The binder covers a broad surface of its target, a histidine phosphatase family protein from Hyphomicrobiales. One part is a helical face, with nonpolar side chains bordered by charged ones. The other is a largely hydrophobic groove between two β-strands. The starting design, a 64-residue minibinder, lays two helices across the face and runs a strand through the groove, hydrogen-bonding to the backbone on both sides. All structures and outcomes here are computational predictions, untested by experiment.

Target sequence: MRHGETDWNRERRLQGRMDIPLNALGEEQARAIGKRLSTILGDPDGMAFHVSPLIRARQTMTAVLDALGLPDDTARADDRLCEIDFGTWEGRCWPELNAHGIDRDADPEGYHAWRPDRGESYADATIRVADWLATLDRPAVVVAHGGIGRIVRGLSLGLAPAEIVGLSVSQWRFFRLAEGGIEWFDARPDRA

Starting design: DRFERFRERFYRAFRREFLAGDDFSEESFERFLERIERILERLEKFLDRLESGLLATYILIAAR

Predicted starting complex, target first:
């Protein structure tokens, strides 16, 4: 089974700030996540809805809002939720980074601090994500990206840089950040 | 305090890159550190509200 939410995920390309839309599998994943969330949430009244301005995040939020019976303009875009800017490396394949000495597995602290030319590091992005996270004053639904999800988990749990960059992500799962920590939900359809 | 260790790691990650910049000054670095301190203070208050059960936030991942 293919697991790419965009064609660049499937091709193992760095997306960052490139505005790549969901592919057919990505649209299926977004609908599944929206449906799963609708079964978990009670009344969404009074909740905030925040979204990255990148098209793949907005498409995902549209599916979520549709499942909740809410208008598209319920969500507010926030630039602080954009994926990490990989600068001039965007579009390149992950093995190409290894050939240039950028290796997340071998040097996770170095990767966390690595700032691509005309881009930002995980350390840079942590500043804007921390600033955004500190503004939340009510229960919220947030659609962002893999790098942002790692940073939010790291900030919430007090994780070291090396731990943050190694955290797993999945287009089929989402998490709740609440009292008691992080709870994971799987939106993958049942097959049994 | 977990924020003291986070602050130290932040300093380490940024100090080398900040000092290598063409526009480095001790005053600009001090202003950067003051900004970080304010963000961390606000983040600590947010985390206290989470632990008290006042907030629930769902984080969904678009494609990577």
């Amino acid at each position: 089974m293919r697991h790419g939410e965009t064609d660049w995920n499937r091709e193992r390309r760095l997306q960052g700030r490139m505005d790549i839309p969901l592919n057919a599998l990505g649209e299926e994943q977004a609908r599944a996540i929206g449906k799963r969330l609708s079964t978990i949430l009670g009344d969404p009244d009074g909740m905030a809805f925040h979204v990255s301005p990148l098209i793949r995040a907005r498409q995902t939020m549209t599916a979520v809002l549709d499942a909740l019976g809410l208008p598209d303009d319920t969500a507010r875009a926030d630039d602080r939720l954009c994926e990490i800017d990989f600068g001039t490396w965007e579009g390149r394949c992950w093995p190409e980074l290894n050939a240039h000495g950028i290796d997340r597995d071998a040097d996770p602290e170095g990767y966390h601090a690595w700032r691509p030319d005309r881009g930002e590091s995980y350390a840079d992005a942590t500043i804007r994500v921390a600033d955004w996270l500190a503004t939340l004053d009510r229960p919220a639904v947030v659609v962002a990206h893999g790098g942002i999800g790692r940073i939010v988990r790291g900030l919430s749990l007090g994780l070291a840089p090396a731990e943050i960059v190694g955290l797993s992500v999945s287009q089929w799962r989402f998490f709740r950040l609440a009292e008691g920590g992080i709870e994971w939900f799987d939106a993958r359809p049942d097959r049994a | 305090d977990r924020f003291e260790r986070f602050r130290e790691r932040f300093y380490r990650a940024f100090r080398r890159e900040f000092l290598a910049g063409d526009d480095f000054s001790e005053e600009s670095f001090e202003r950067f550190l003051e900004r970080i301190e304010r963000i961390l203070e606000r983040l600590e208050k947010f985390l206290d509200r989470l632990e008290s059960g006042l907030l629930a936030t769902y984080i969904l991942i678009a494609a990577r």

Each mutant is made from and compared with the baseline, the best design so far.

## F10Y and L60F

Binder F10 rests on target T126 and I127, while the strand's L60 contacts target I33, V143 and F174. With both enlarged, predicted affinity is about the same, and the baseline stays. Y10 hydrogen-bonds to target H112. F60 now pairs with the backbone of target F175, suggesting that the strand slips to accommodate the ring.

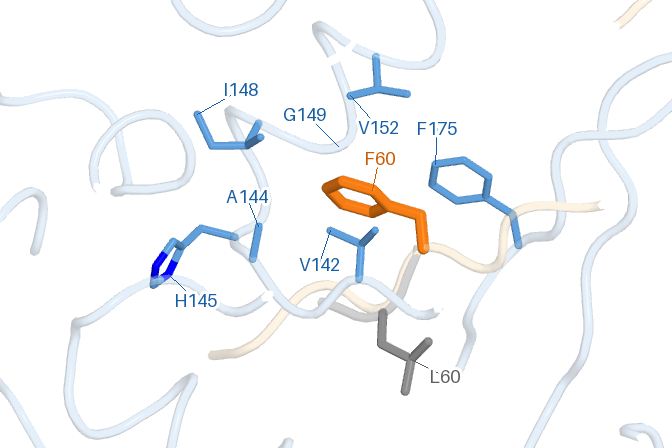
L60F near target V142, V152 and F175, with the old side chain gray, the new one orange and target residues blue. Here and below, any dashes link polar atoms that lie close in one sampled model; the text goes by what most predictions agree on, which may be fewer bonds.

## L50H and T57Y

Binder L50 lies against target L177 and A178, and T57 against target A140. Replacing both with rings is predicted to be harmful. The mutant cannot be placed reliably, so crowding near the groove is only a possible explanation.

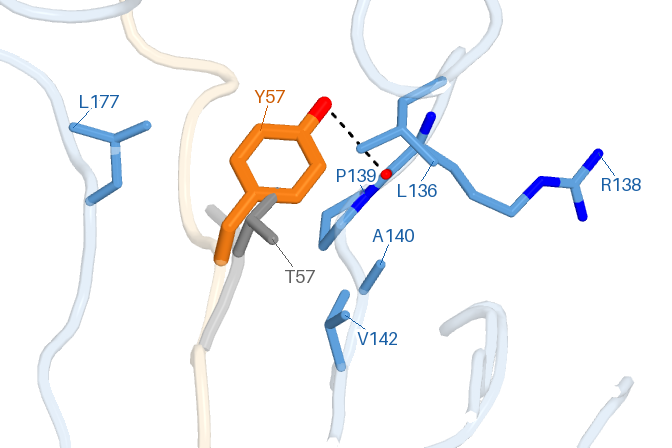
T57Y with target L136, A140 and L177.

## A56E and Y58R

Both mutations add charge to the binder's strand, where A56 pairs with the backbone of target A140 and Y58 sits among target L37, L41, M47, F174 and R176. The modelled interaction gets weaker. No dependable pose emerges, but arginine plausibly suits the tyrosine's mostly nonpolar pocket poorly.

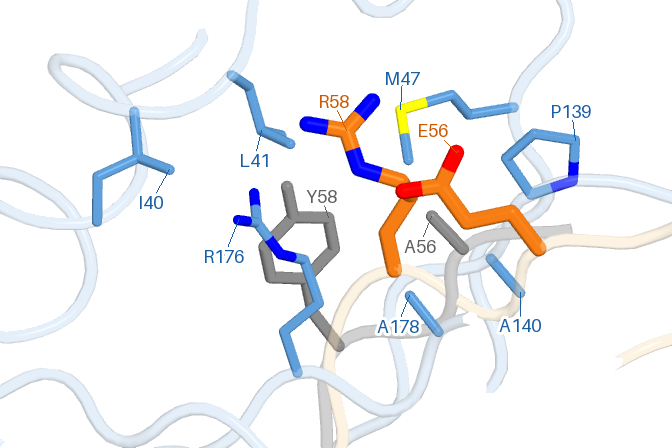
Y58R and A56E with target L41, M47, A140 and R176.

## I36N and R64G

Binder I36 touches target I127, and the terminal R64 lies near the like charges of target R104 and R150. The pair is predicted to be harmless, with no gain to carry forward. N36 loses steady contact, while G64 keeps a backbone hydrogen bond to target Q15. Reduced repulsion may offset the lost packing.

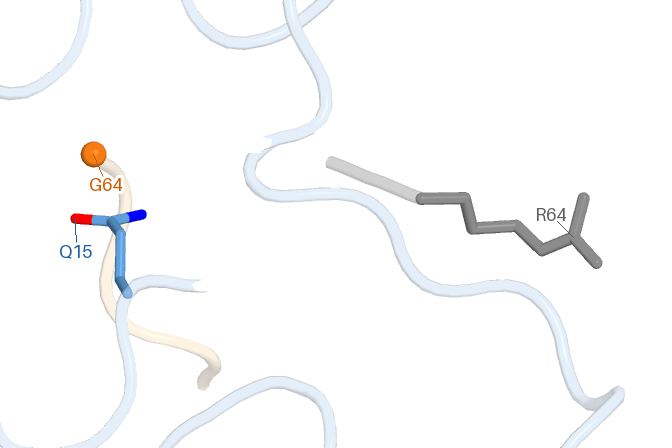
R64G beside target Q15, with the old binder overlaid on the new pose.

## I39F and I59K

The binder's I39 meets target A130 and D131, and its I59 nestles against target V142 and F175. After these substitutions, predicted affinity is far lower. The binder's placement is uncertain. Burying lysine in the groove is a likely cost, though the bulkier F39 may contribute.

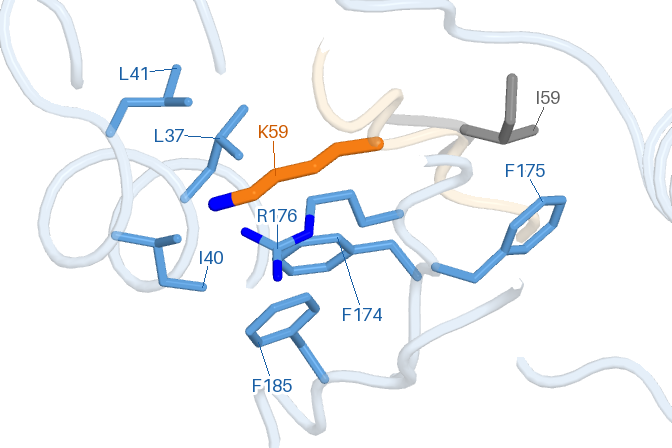
I59K overlaid on the earlier design's pose, with target L37, F174, F175 and R176.

## F6I and F46H

Two binder phenylalanines change: F6, on target T126 and L155, and F46, on target L133, L136 and L177. The modelled interaction is essentially unchanged, and neither mutation is kept. I6 still reaches target L155, and H46 hydrogen-bonds to the backbone of target L136, perhaps compensating for lost nonpolar contact.

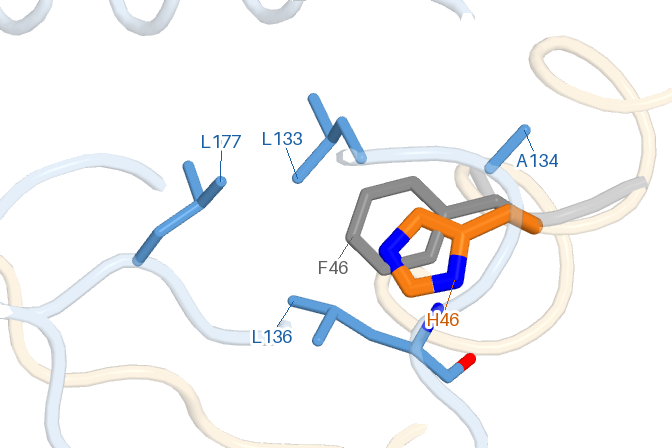
F46H among target L133, A134, L136 and L177.

## T57V and Y58L

Binder T57, beside target A140, and Y58, in the pocket around target L37, both become aliphatic. Predicted affinity holds about level, so the starting design remains the baseline. V57 touches target L136, while L58 no longer reaches target L41 or M47. The backbone pairing survives, which may explain the tolerance.

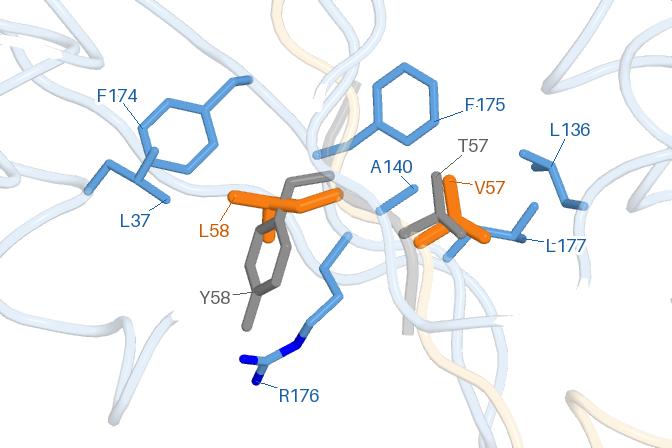
Y58L and T57V with target L37, L136, F174 and R176.

## A56E and L60V

Binder A56 offers only a backbone hydrogen bond to target A140, while L60 fits against target I33, V143 and F174. With glutamate and valine in their places, the modelled interaction gets much stronger, and this mutant becomes the baseline.

E56 forms a salt bridge with target R176, and V60 retains leucine's partners. On the binder's first helix, R5 and R9 gain salt bridges to target E163 and E109, respectively. Charge pairing and the preference of β-branched valine for strands could both help, but their shares cannot be separated. The result also points to Y58R as the likelier liability when it accompanied A56E.

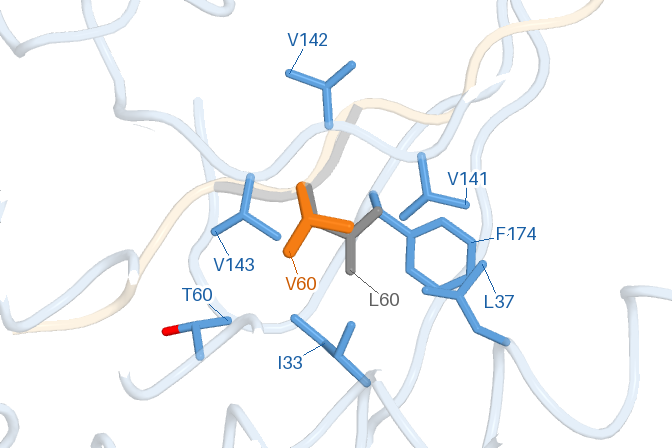
L60V with target I33, V143 and F174.

## R42K and L47E

On the binder's second helix, R42 forms a salt bridge with target D131 and L47 touches target S156. Together these mutations are predicted to be harmful. K42 preserves the bridge, but E47 only grazes its partner, and binder R5 loses target E163. A carboxylate may be a poor substitute for leucine's nonpolar surface here.

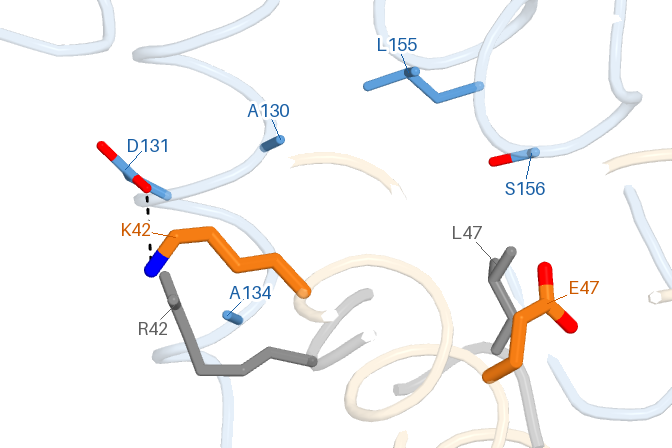
R42K and L47E with target D131, A134 and S156.

## F14M and L55F

Binder F14 covers target A123 and I127, and L55, in the loop before the strand, lies along target D137 and R138. Predicted affinity is much lower for this mutant. Both replacements keep those partners, and F55 adds target L136, so local contacts do not explain the drop. Farther away, binder R5 and F6 lose contacts, possibly because the first helix shifts.

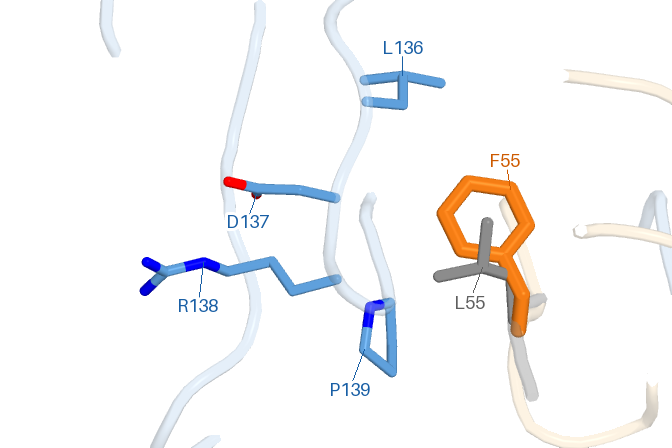
L55F beside target L136, D137 and R138.

## A63I and R64F

In the baseline's tail, A63 touches target G26, Q29 and Q171, and R64 hydrogen-bonds to the target backbone at E11 and N23. Making both more hydrophobic weakens the modelled interaction. I63 lies along target V169 to Q171, and F64 meets target Q15 and L22. The new packing may not repay the displaced hydrogen bonds.

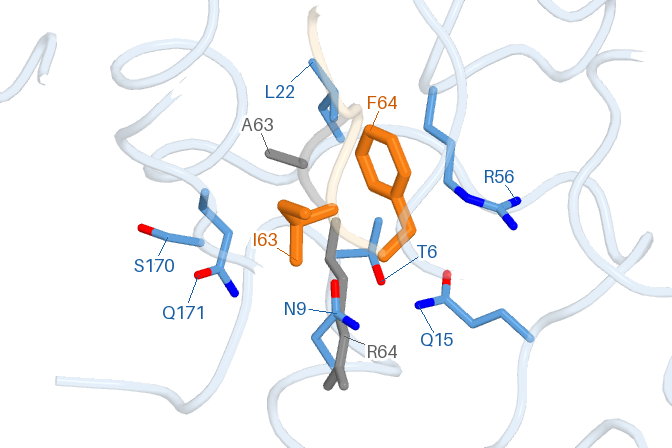
R64F and A63I with target Q15, L22, S170 and Q171.

## T57V and R64G

Binder T57 now contacts the target only by backbone pairing with L177, while R64 lies against target Q15 and bonds to target E11 and N23. The combination is predicted to be helpful and becomes the baseline. V57 adds packing against target L136, G64 makes a backbone hydrogen bond to target Q15, and binder Y58 reaches target F185.

Valine has threonine's shape without its hydroxyl, which probably suits a leucine neighbor. Each mutation appeared earlier in a neutral pair, so the benefit may depend on the surrounding sequence, and neither earns sole credit.

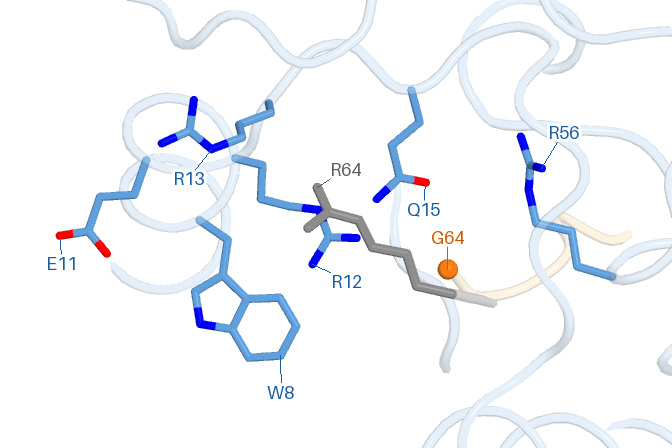
R64G near target E11, R12 and Q15.

## I39R and Y58F

Binder I39 sits over target A130 and D131, and Y58 hydrogen-bonds to target R176 from within its pocket. The modelled interaction gets far weaker when both change. R39 gains a salt bridge to target D131 but leaves target A130. F58 keeps its packing but loses the side-chain hydrogen bond. Since leucine, also lacking a hydroxyl, was tolerated there in an earlier pair, charge at position 39 is the stronger suspect.

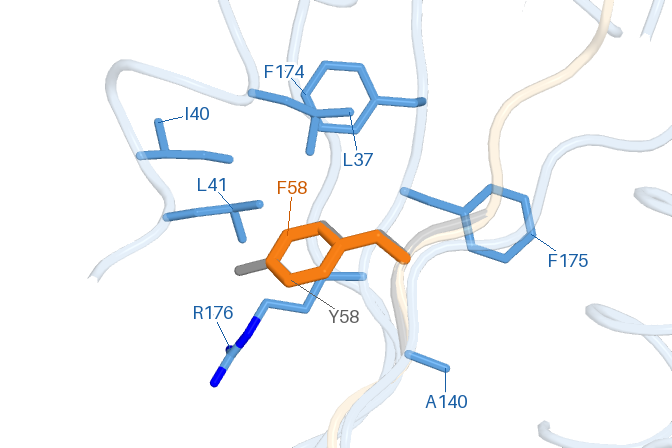
Y58F among target L37, L41, F174 and R176.

## R16V and F46Y

Binder R16 has no consistent partner on the target, whereas F46 leans on target L133 and L136. This pair is predicted to be very harmful. V16 remains out of contact, and Y46 trades target L136 for a hydrogen bond to target S156. The polar but smaller histidine was tolerated earlier, so tyrosine's length may be the difficulty. Valine could also destabilize the first helix.

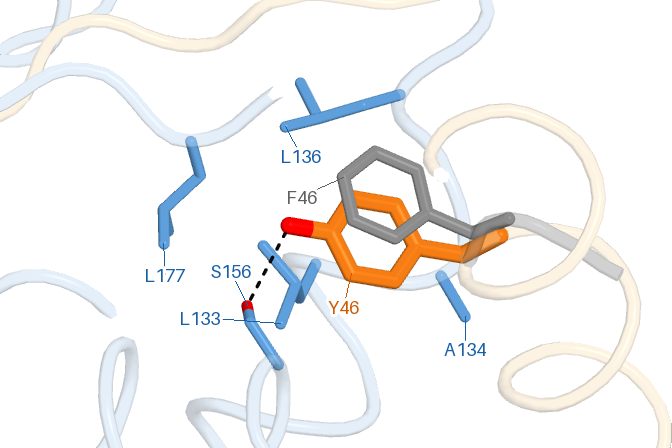
F46Y with target L133, L136 and S156.

## A20R and V57I

Binder A20 makes no lasting contact with the target, and V57 touches target L136. With both enlarged, predicted affinity is lower. R20 finds no partner and I57 keeps valine's contacts, leaving the cause unclear. Binder E17 loses its salt bridge to target R115, perhaps disturbed by the new arginine one helical turn away.

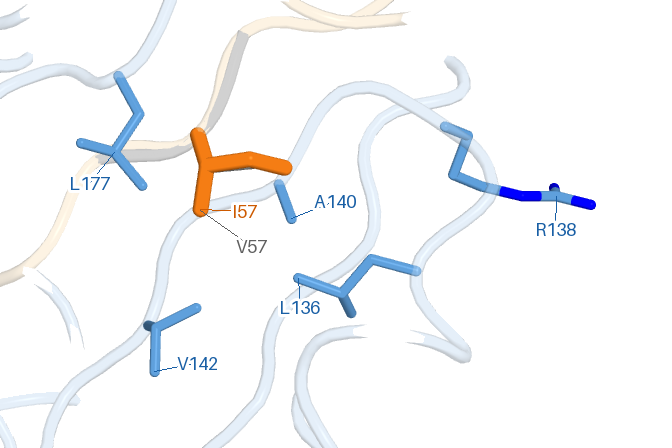
V57I with target L136, A140 and L177.

## What the predictions favor

The best design carries A56E, T57V, L60V and R64G, and its predicted affinity is far higher than that of the start, with a confidently modelled interface.

Final design: DRFERFRERFYRAFRREFLAGDDFSEESFERFLERIERILERLEKFLDRLESGLLEVYIVIAAG

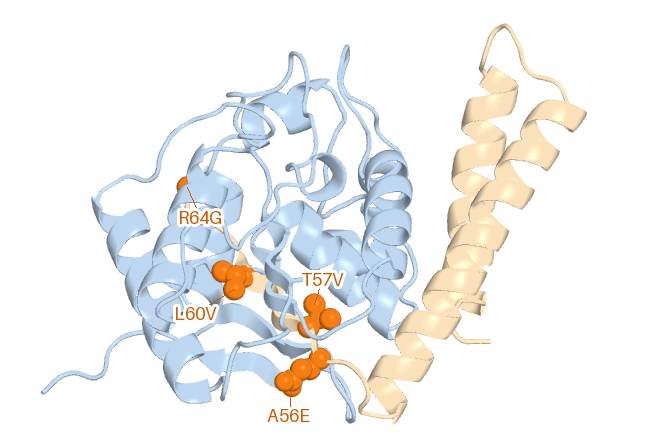
The final complex, with the target pale blue, the binder pale orange and side chains that differ from the start as orange spheres.

The predictions favor a binder strand that pairs with target A140, V142 and A144 on one side and target F175 and L177 on the other. Its preferred side chains are compact and nonpolar at V57, I59 and V60, with Y58 filling a larger hydrophobic pocket and acidic E56 beside target R176. The tail fares best with small residues, A63 and G64.

On the helical face, binder F6, F10, F14, I39, L43 and F46 supply nonpolar packing, while R5, R9, E17 and R42 meet opposite charges at target E163, E109, R115 and D131, respectively.

Because mutations come in pairs, the cautions are inferences: avoid charge at binder positions 39, 47, 58 and 59, and extra bulk at 46, 55, 57 and the tail. A new hydrogen bond or salt bridge does not ensure higher predicted affinity; here the gains come with the existing nonpolar core and strand pairing intact.